Biochemist: The target is a RING-type domain-containing protein from Acidobacteriota, possibly just one domain of it, and the binder is a nanobody.

Target sequence: MRNTRTTRRPLLREREKQRQRTQLTGPRIRCPLCEWRPSAEDLWGCLCGHAWHTFDTGGICPSCLHQWKVTQCHSCNGWPAHSDWYEY

Starting nanobody: QVQLVESGGGLVQAGGSLRLSCTASGRTLSNYAVAWFRQAPGKERDRVSAIMVALGITWYHDSVKGRFTISRDNAKNTVYLQMNSLKPEDTAVYYCAAWGLPRSPRSAIYDYWGQGTQVTVSS

Predicted complex (target, then binder):
């Protein structure tokens, strides 16, 4: 399967990352600073007050549609870039 | 271990301005999100505005956009709410609240709350 790759367009890549998170072979998600791995039950809060599992939406709050470009690690309390959480 | 104290409330005519302050003691707010809430008599508490202190990212409820501005002064460990073009419907007790850690269970999205400051806007 090494030769079956998706296209490398940046915008489609963002949406493909979201779909692949529900697959058994999706990217490994972990804090890039400390390697903490979220569970499916972990929630993040938006400033608008909505709480959700941010990796379900690629960092977009489903209530106010704000694109969160940083994501707080629940273990080390850092704010690394959301895109750095995805290890391929 | 964080205490929040609001100040700057008062009585003001419609169209006027007030600046609220939320000053923290015990710990720096730099690792926290801070929000302003308001509660009018007989109403539920509403979220008005919020700031992620470290990065300066802000949010405003639609009813206050363009009139209210949230800001911070890290040297004073203070978050401000500048309220312009005030209306009688802005009358409420205003509270600041802070949270800065991984989401706490359930009712503790905001780990710390202030005592509140009254804002009264007369017509």
């Amino acid at each position: 399967m090494r030769n079956t790759r998706t296209t490398r367009r940046p915008l489609l890549r963002e949406r493909e990352k979201q779909r692949q998170r529900t697959q058994l072979t999706g990217p490994r998600i972990r804090c890039p600073l400390c390697e903490w791995r979220p569970s499916a039950e972990d929630l993040w809060g938006c400033l608008c007050g909505h709480a959700w599992h941010t990796f379900d939406t690629g960092g977009i709050c489903p209530s106010c549609l704000h694109q969160w470009k940083v994501t707080q690690c629940h273990s080390c309390n850092g704010w690394p870039a959301h895109s750095d959480w995805y290890e391929y | 271990q964080v205490q929040l104290v609001e100040s700057g409330g008062g009585l003001v005519q419609a169209g006027g301005s007030l600046r609220l302050s939320c000053t923290a003691s015990g710990r720096t707010l730099s690792n926290y999100a801070v929000a302003w809430f308001r509660q009018a008599p007989g109403k539920e508490r509403d979220r008005v505005s919020a700031i992620m202190v470290a990065l300066g990212i802000t949010w405003y409820h639609d009813s206050v956009k363009g009139r209210f501005t949230i800001s911070r002064d890290n040297a004073k460990n203070t978050v401000y709410l500048q309220m312009n073009s005030l209306k009688p419907e802005d009358t409420a007790v205003y509270y600041c609240a802070a949270w800065g850690l991984p989401r706490s269970p359930r009712s503790a999205i905001y780990d710390y709350w202030g005592q509140g400051t009254q804002v009264t806007v007369s017509s």

How does it sit?

Structural biologist: All structures and outcomes here are computed, not measured. Numbering runs sequentially along each chain. The nanobody's CDR2 residues A50, M52, I57 and W59 surround target L47, with M52 also reaching W68 and W79, and L55 touching V70. Framework R47 hydrogen-bonds to the target's C48 backbone, while P102 in CDR3 rests against target H74.

Biochemist: The first round combines L101R, P102E and R103G in CDR3. What happens?

Structural biologist: Predicted binding is essentially unchanged. The nanobody repositions, R101 takes over contact with target H74 and forms a backbone hydrogen bond to Q72, and E102 meets W44, G45 and W79. The starting design remains the parent sequence.

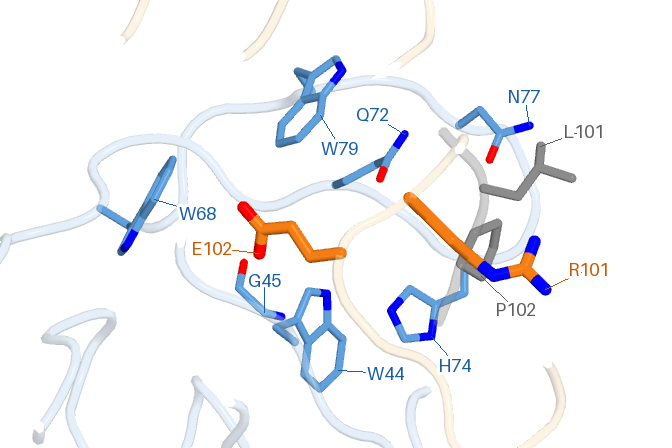
L101R and P102E near target W44, Q72, H74 and W79, with the old binder overlaid on the new pose; old side chains are gray, new ones orange and target residues blue. In every panel, a dashed line is a polar contact in that particular model; the discussion ignores those that don't recur across predictions.

Biochemist: What about S104T?

Structural biologist: The predicted effect is neutral. Neither side chain makes lasting contact with the target, and binder L55 leaves V70. The edit is dropped.

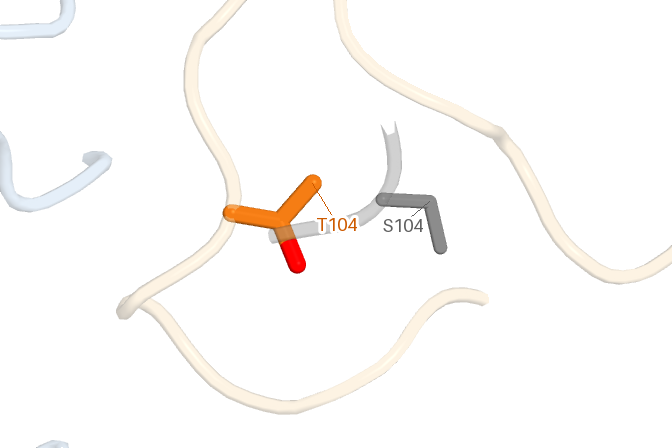
S104T, old binder overlaid on the new pose, with no target residue close enough to draw.

Biochemist: And P102L alone?

Structural biologist: It ranks about level and is not kept. Proline's contact with target H74 gives way to a backbone hydrogen bond to Q72, apparently an even trade.

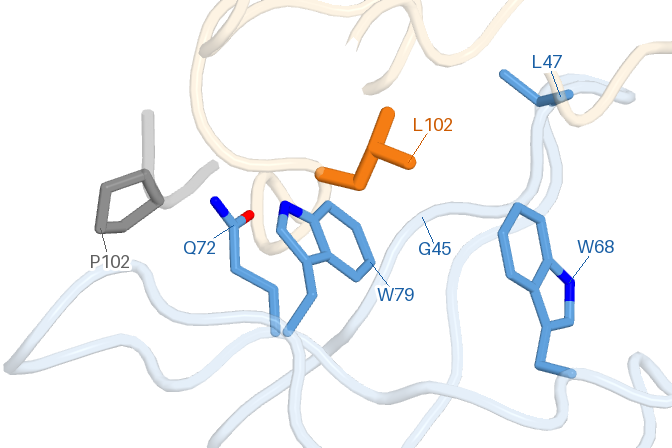
P102L near target G45, Q72 and W79, with the old binder overlaid on the new pose.

Biochemist: What does M52L do in CDR2?

Structural biologist: It is predicted to improve binding and enters the parent sequence. Leucine keeps target L47 and W79 but gives up W68. Its branched, less flexible side chain may fit this hydrophobic patch better.

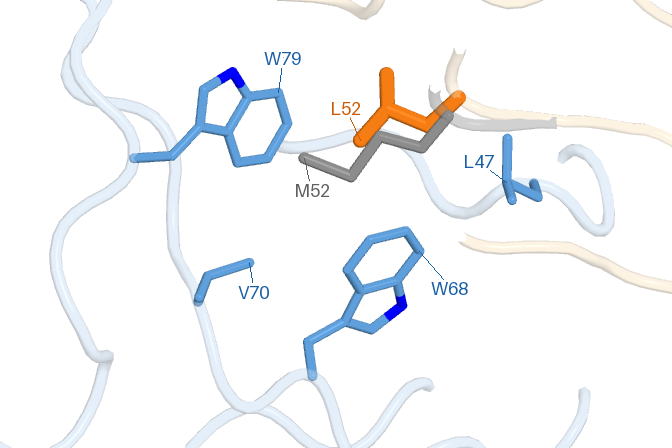
M52L beside target L47, W68, V70 and W79.

Biochemist: Now P102L with D111Y?

Structural biologist: A large predicted gain, and both are kept. In this parent sequence P102 touches target G45, whereas L102 lies against Q72 and H74. Binder L101 gains a backbone hydrogen bond with G45, R103 reaches A51, and R47 bonds to the target's L47 backbone. Replacing proline frees a backbone NH and may help CDR3 align with the target's strand. Position 111 stays off the interface, but neither edit can take sole credit.

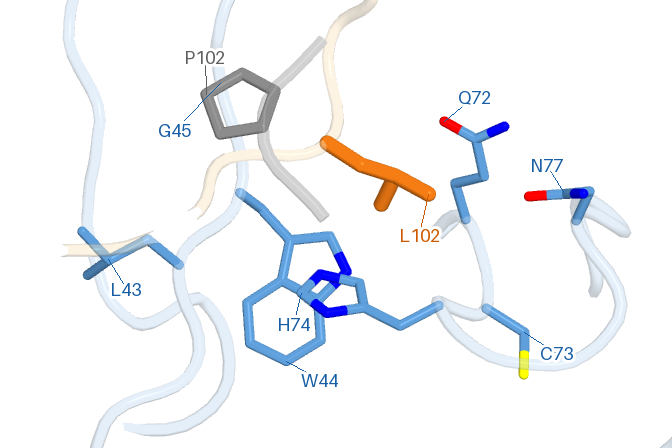
P102L among target W44, G45, Q72 and H74.

Biochemist: How does L101Y fare?

Structural biologist: Predicted affinity falls, so leucine stays. Tyrosine keeps target W79 but loses G45, hydrogen bond included. Binder L102 also leaves H74, and R103 loses its backbone pairing with L43. The ring may be too bulky to let the loop lie along the strand.

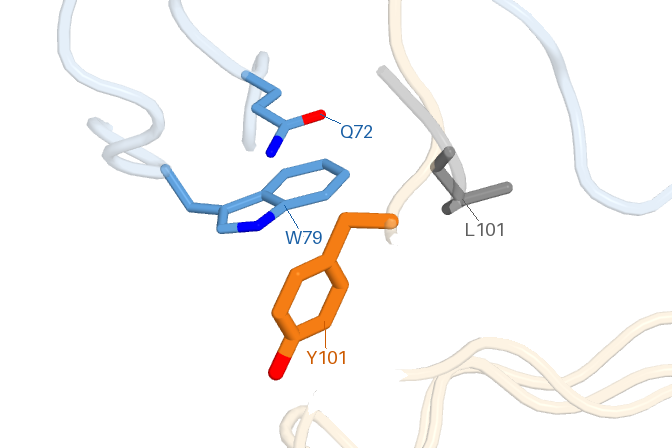
L101Y near target Q72 and W79, with the old binder overlaid on the new pose.

Biochemist: What about A54I, I109E and Y110D?

Structural biologist: The set ranks worse and is discarded. I54 only grazes target W79, and positions 109 and 110 make no stable contact before or after. Yet L101 loses its bond to G45, and L102 leaves Q72 and H74. The new acidic residues may unsettle CDR3 indirectly.

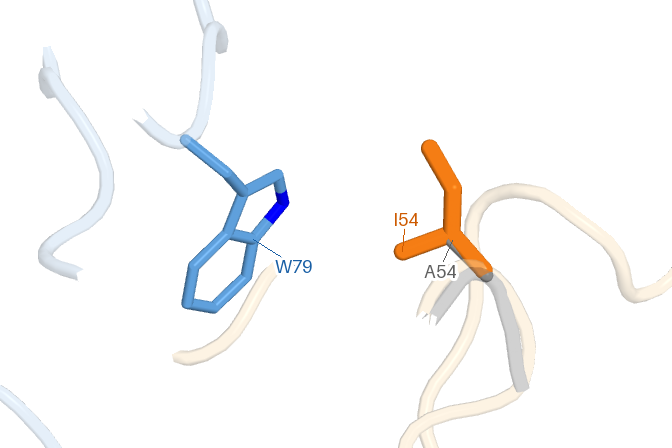
A54I beside target W79.

Biochemist: A33M in CDR1, together with L101V?

Structural biologist: That pair is predicted to impair binding severely and is dropped. M33 fills in against target L47 and W79, where alanine only brushed L47, but the nanobody shifts. V101 meets Q72 instead of G45 and W79, and the backbone bonds to G45, L43 and L47 disappear. Either edit could be responsible.

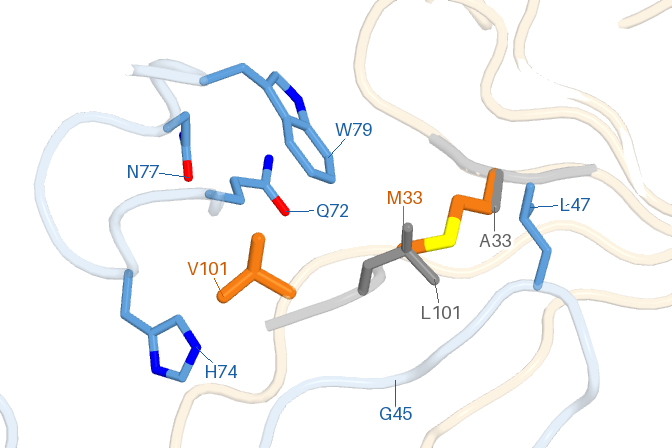
A33M and L101V near target G45, L47, Q72 and W79, with the old binder overlaid on the new pose.

Biochemist: And W59E with R103I?

Structural biologist: The predicted effect is negative, so neither stays. I103 preserves arginine's contacts with target L43 and A51, including the backbone bond. E59 keeps L47 but loses C48, and binder L52 and I57 slip off L47. The likelier cause is replacing a broad aromatic ring with a charge beside a hydrophobic patch.

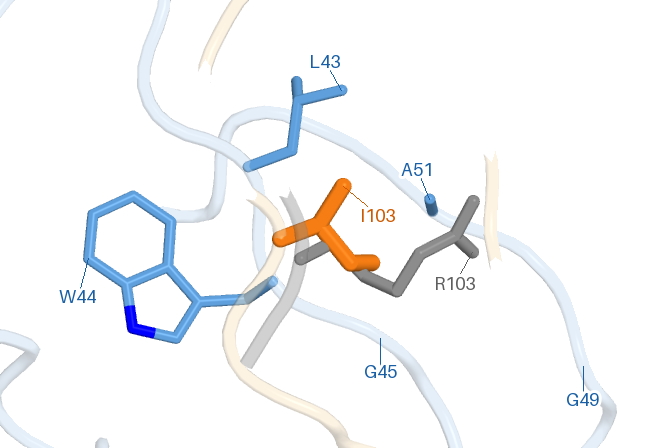
R103I near target L43, W44, G45 and A51.

Biochemist: What comes of S104T plus P105S?

Structural biologist: Predicted affinity rises, and both join the parent sequence. P105 merely rests against target E41, whereas S105 makes a backbone hydrogen bond with it, plausibly because serine has the NH that proline lacks. T104 now skims E41 to L43, and L102 gains W44, though R103 leaves A51. S104T's neutral round had a different parent sequence, so it may contribute here.

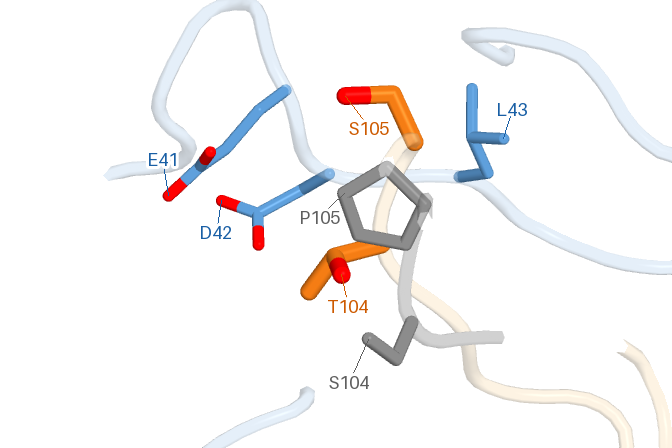
S104T and P105S alongside target E41, D42 and L43.

Biochemist: Next, A54I with S107T?

Structural biologist: No appreciable change is predicted. I54 reaches target W79, which alanine does not, while position 107 stays out of contact. The pair is set aside.

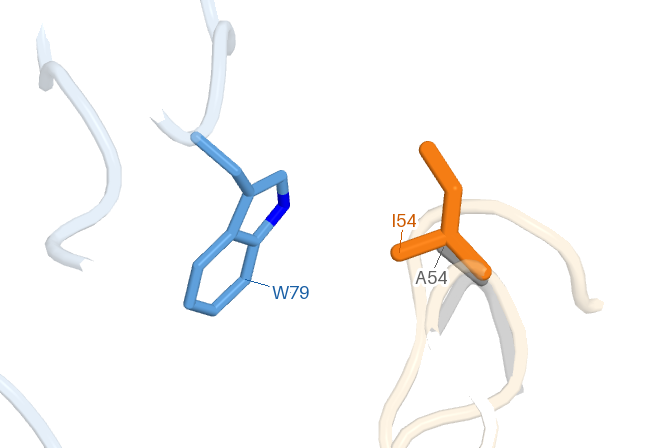
A54I next to target W79.

Biochemist: And A54I with I109R?

Structural biologist: A predicted loss, so neither is kept. I54 just brushes target W79. I109 grazes G49, and arginine adds only faint contacts with G45 and A51. Meanwhile binder L101 loses G45 and L102 loses W44, suggesting that the long side chain disturbs the loop.

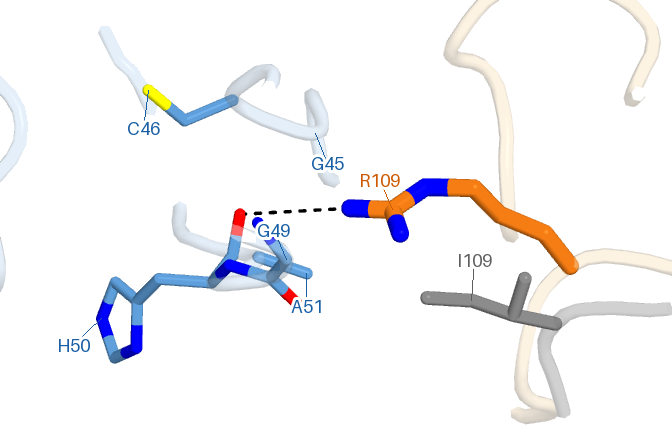
I109R near target G45, G49 and A51.

Biochemist: What about S107T with I109R?

Structural biologist: This ranks far worse and is dropped. T107 stays clear of the target, R109 hovers by G45, G49 and H50, and the same L101 and L102 contacts vanish. As A54I with S107T is neutral, I109R is the likely source of both losses in this parent sequence.

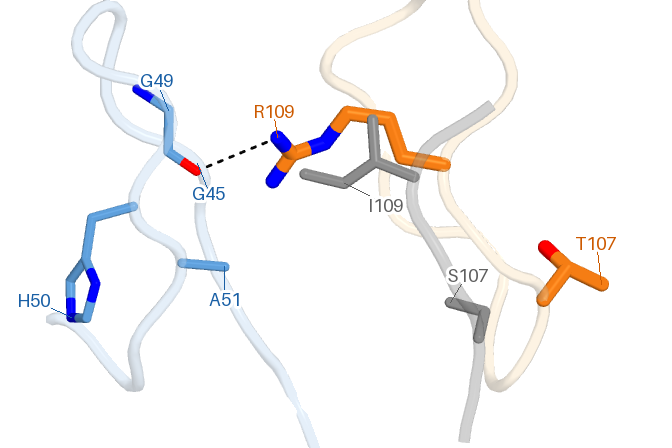
S107T and I109R, with target G45, G49, H50 and A51.

Biochemist: How about L101K and R103T?

Structural biologist: They are predicted to impair binding and are not retained. K101 trades target G45 for a bond to the H74 backbone. T103 abandons L43 for W44, Q72 and H74, where L102 used to sit, and L102 now pairs with G45. The loop seems to have slipped by a residue.

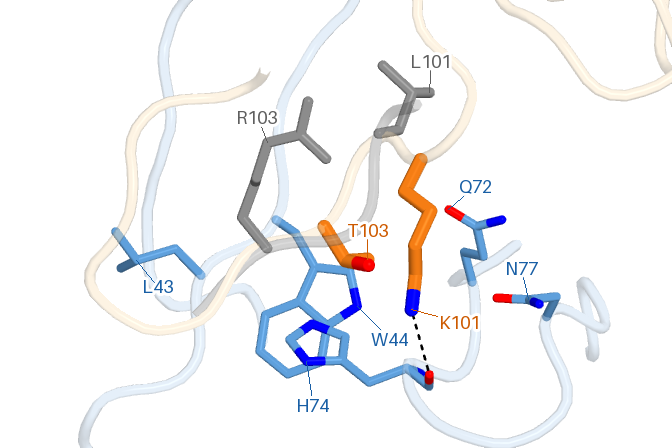
L101K and R103T near target L43, W44, Q72 and H74, with the old binder overlaid on the new pose.

Biochemist: And A54I, G100T and I109R together?

Structural biologist: The predicted effect is positive, and all three are kept. I54 lies against target W79, R109 now hydrogen-bonds to the G49 backbone, and R103 gains a backbone bond to H74. The same edits without G100T rank worse, so threonine makes the difference in this combination. Position 100 makes no stable target contact; replacing flexible glycine may steady the loop enough to accommodate arginine.

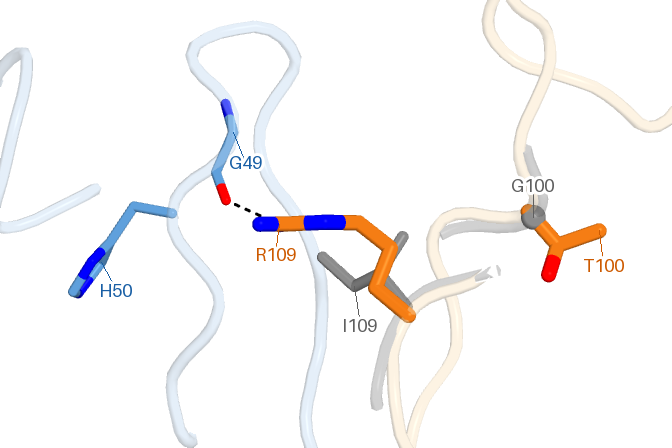
G100T and I109R, with target G49 and H50.

Biochemist: What do S105R and R106K do?

Structural biologist: Predicted affinity holds steady, so the parent sequence stands. R105 keeps the backbone bond with target E41, touches E41 and L43, and bonds to the A40 backbone. K106 loses arginine's salt bridge to E41, perhaps offsetting those additions.

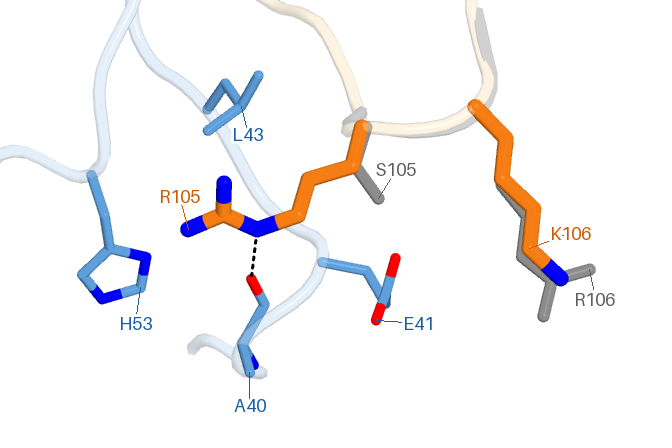
S105R and R106K near target A40, E41 and L43.

Biochemist: And R106K alone?

Structural biologist: It ranks much the same and is not adopted. This time lysine preserves the salt bridge to target E41, so either positive side chain seems to serve.

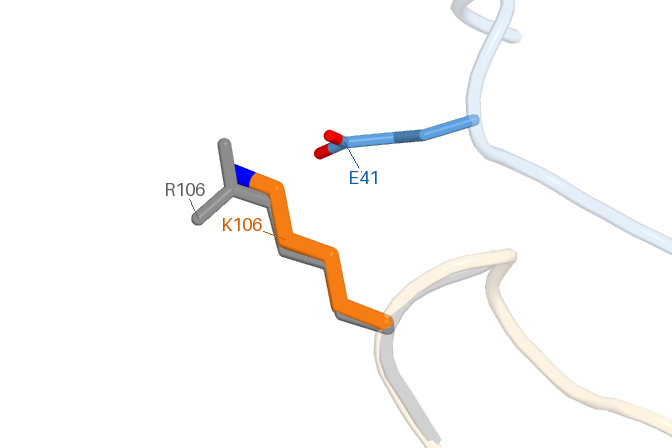
R106K beside target E41.

Biochemist: Which design is best overall?

Structural biologist: The one carrying M52L, A54I, G100T, P102L, S104T, P105S, I109R and D111Y. It ranks far better than the start, and its interface is confidently predicted.

Final nanobody: QVQLVESGGGLVQAGGSLRLSCTASGRTLSNYAVAWFRQAPGKERDRVSAILVILGITWYHDSVKGRFTISRDNAKNTVYLQMNSLKPEDTAVYYCAAWTLLRTSRSARYYYWGQGTQVTVSS

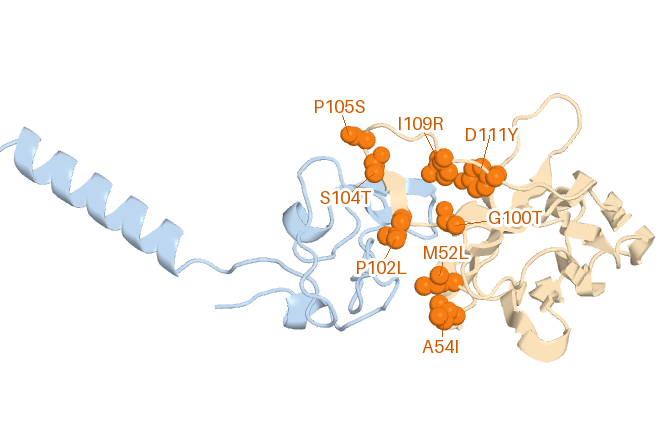
The final complex, target pale blue and binder pale orange, with side chains that differ from the start as orange spheres.

Biochemist: So what does this target want from a binder?

Structural biologist: The predictions favor hydrophobic cover for target L47, C48, W68 and W79, supplied by binder A50, L52, I54, L55, I57 and W59, with R47 bonding to the backbone nearby. They also favor CDR3 running along the target's strand, with binder 101, 103 and 105 pairing backbones with G45, L43 and E41. That goes with leucine at 101, leucine at 102 against W44, Q72 and H74, a non-proline residue at 105 and a positive charge at 106. Arginine at 109 is favored only in the combination containing T100.

They argue against tyrosine at 101 and, less certainly because other edits came along, against valine or lysine there, methionine at 33, and acidic residues at 59, 109 and 110. Above all, avoid buying new contacts at the expense of CDR3's backbone pairing.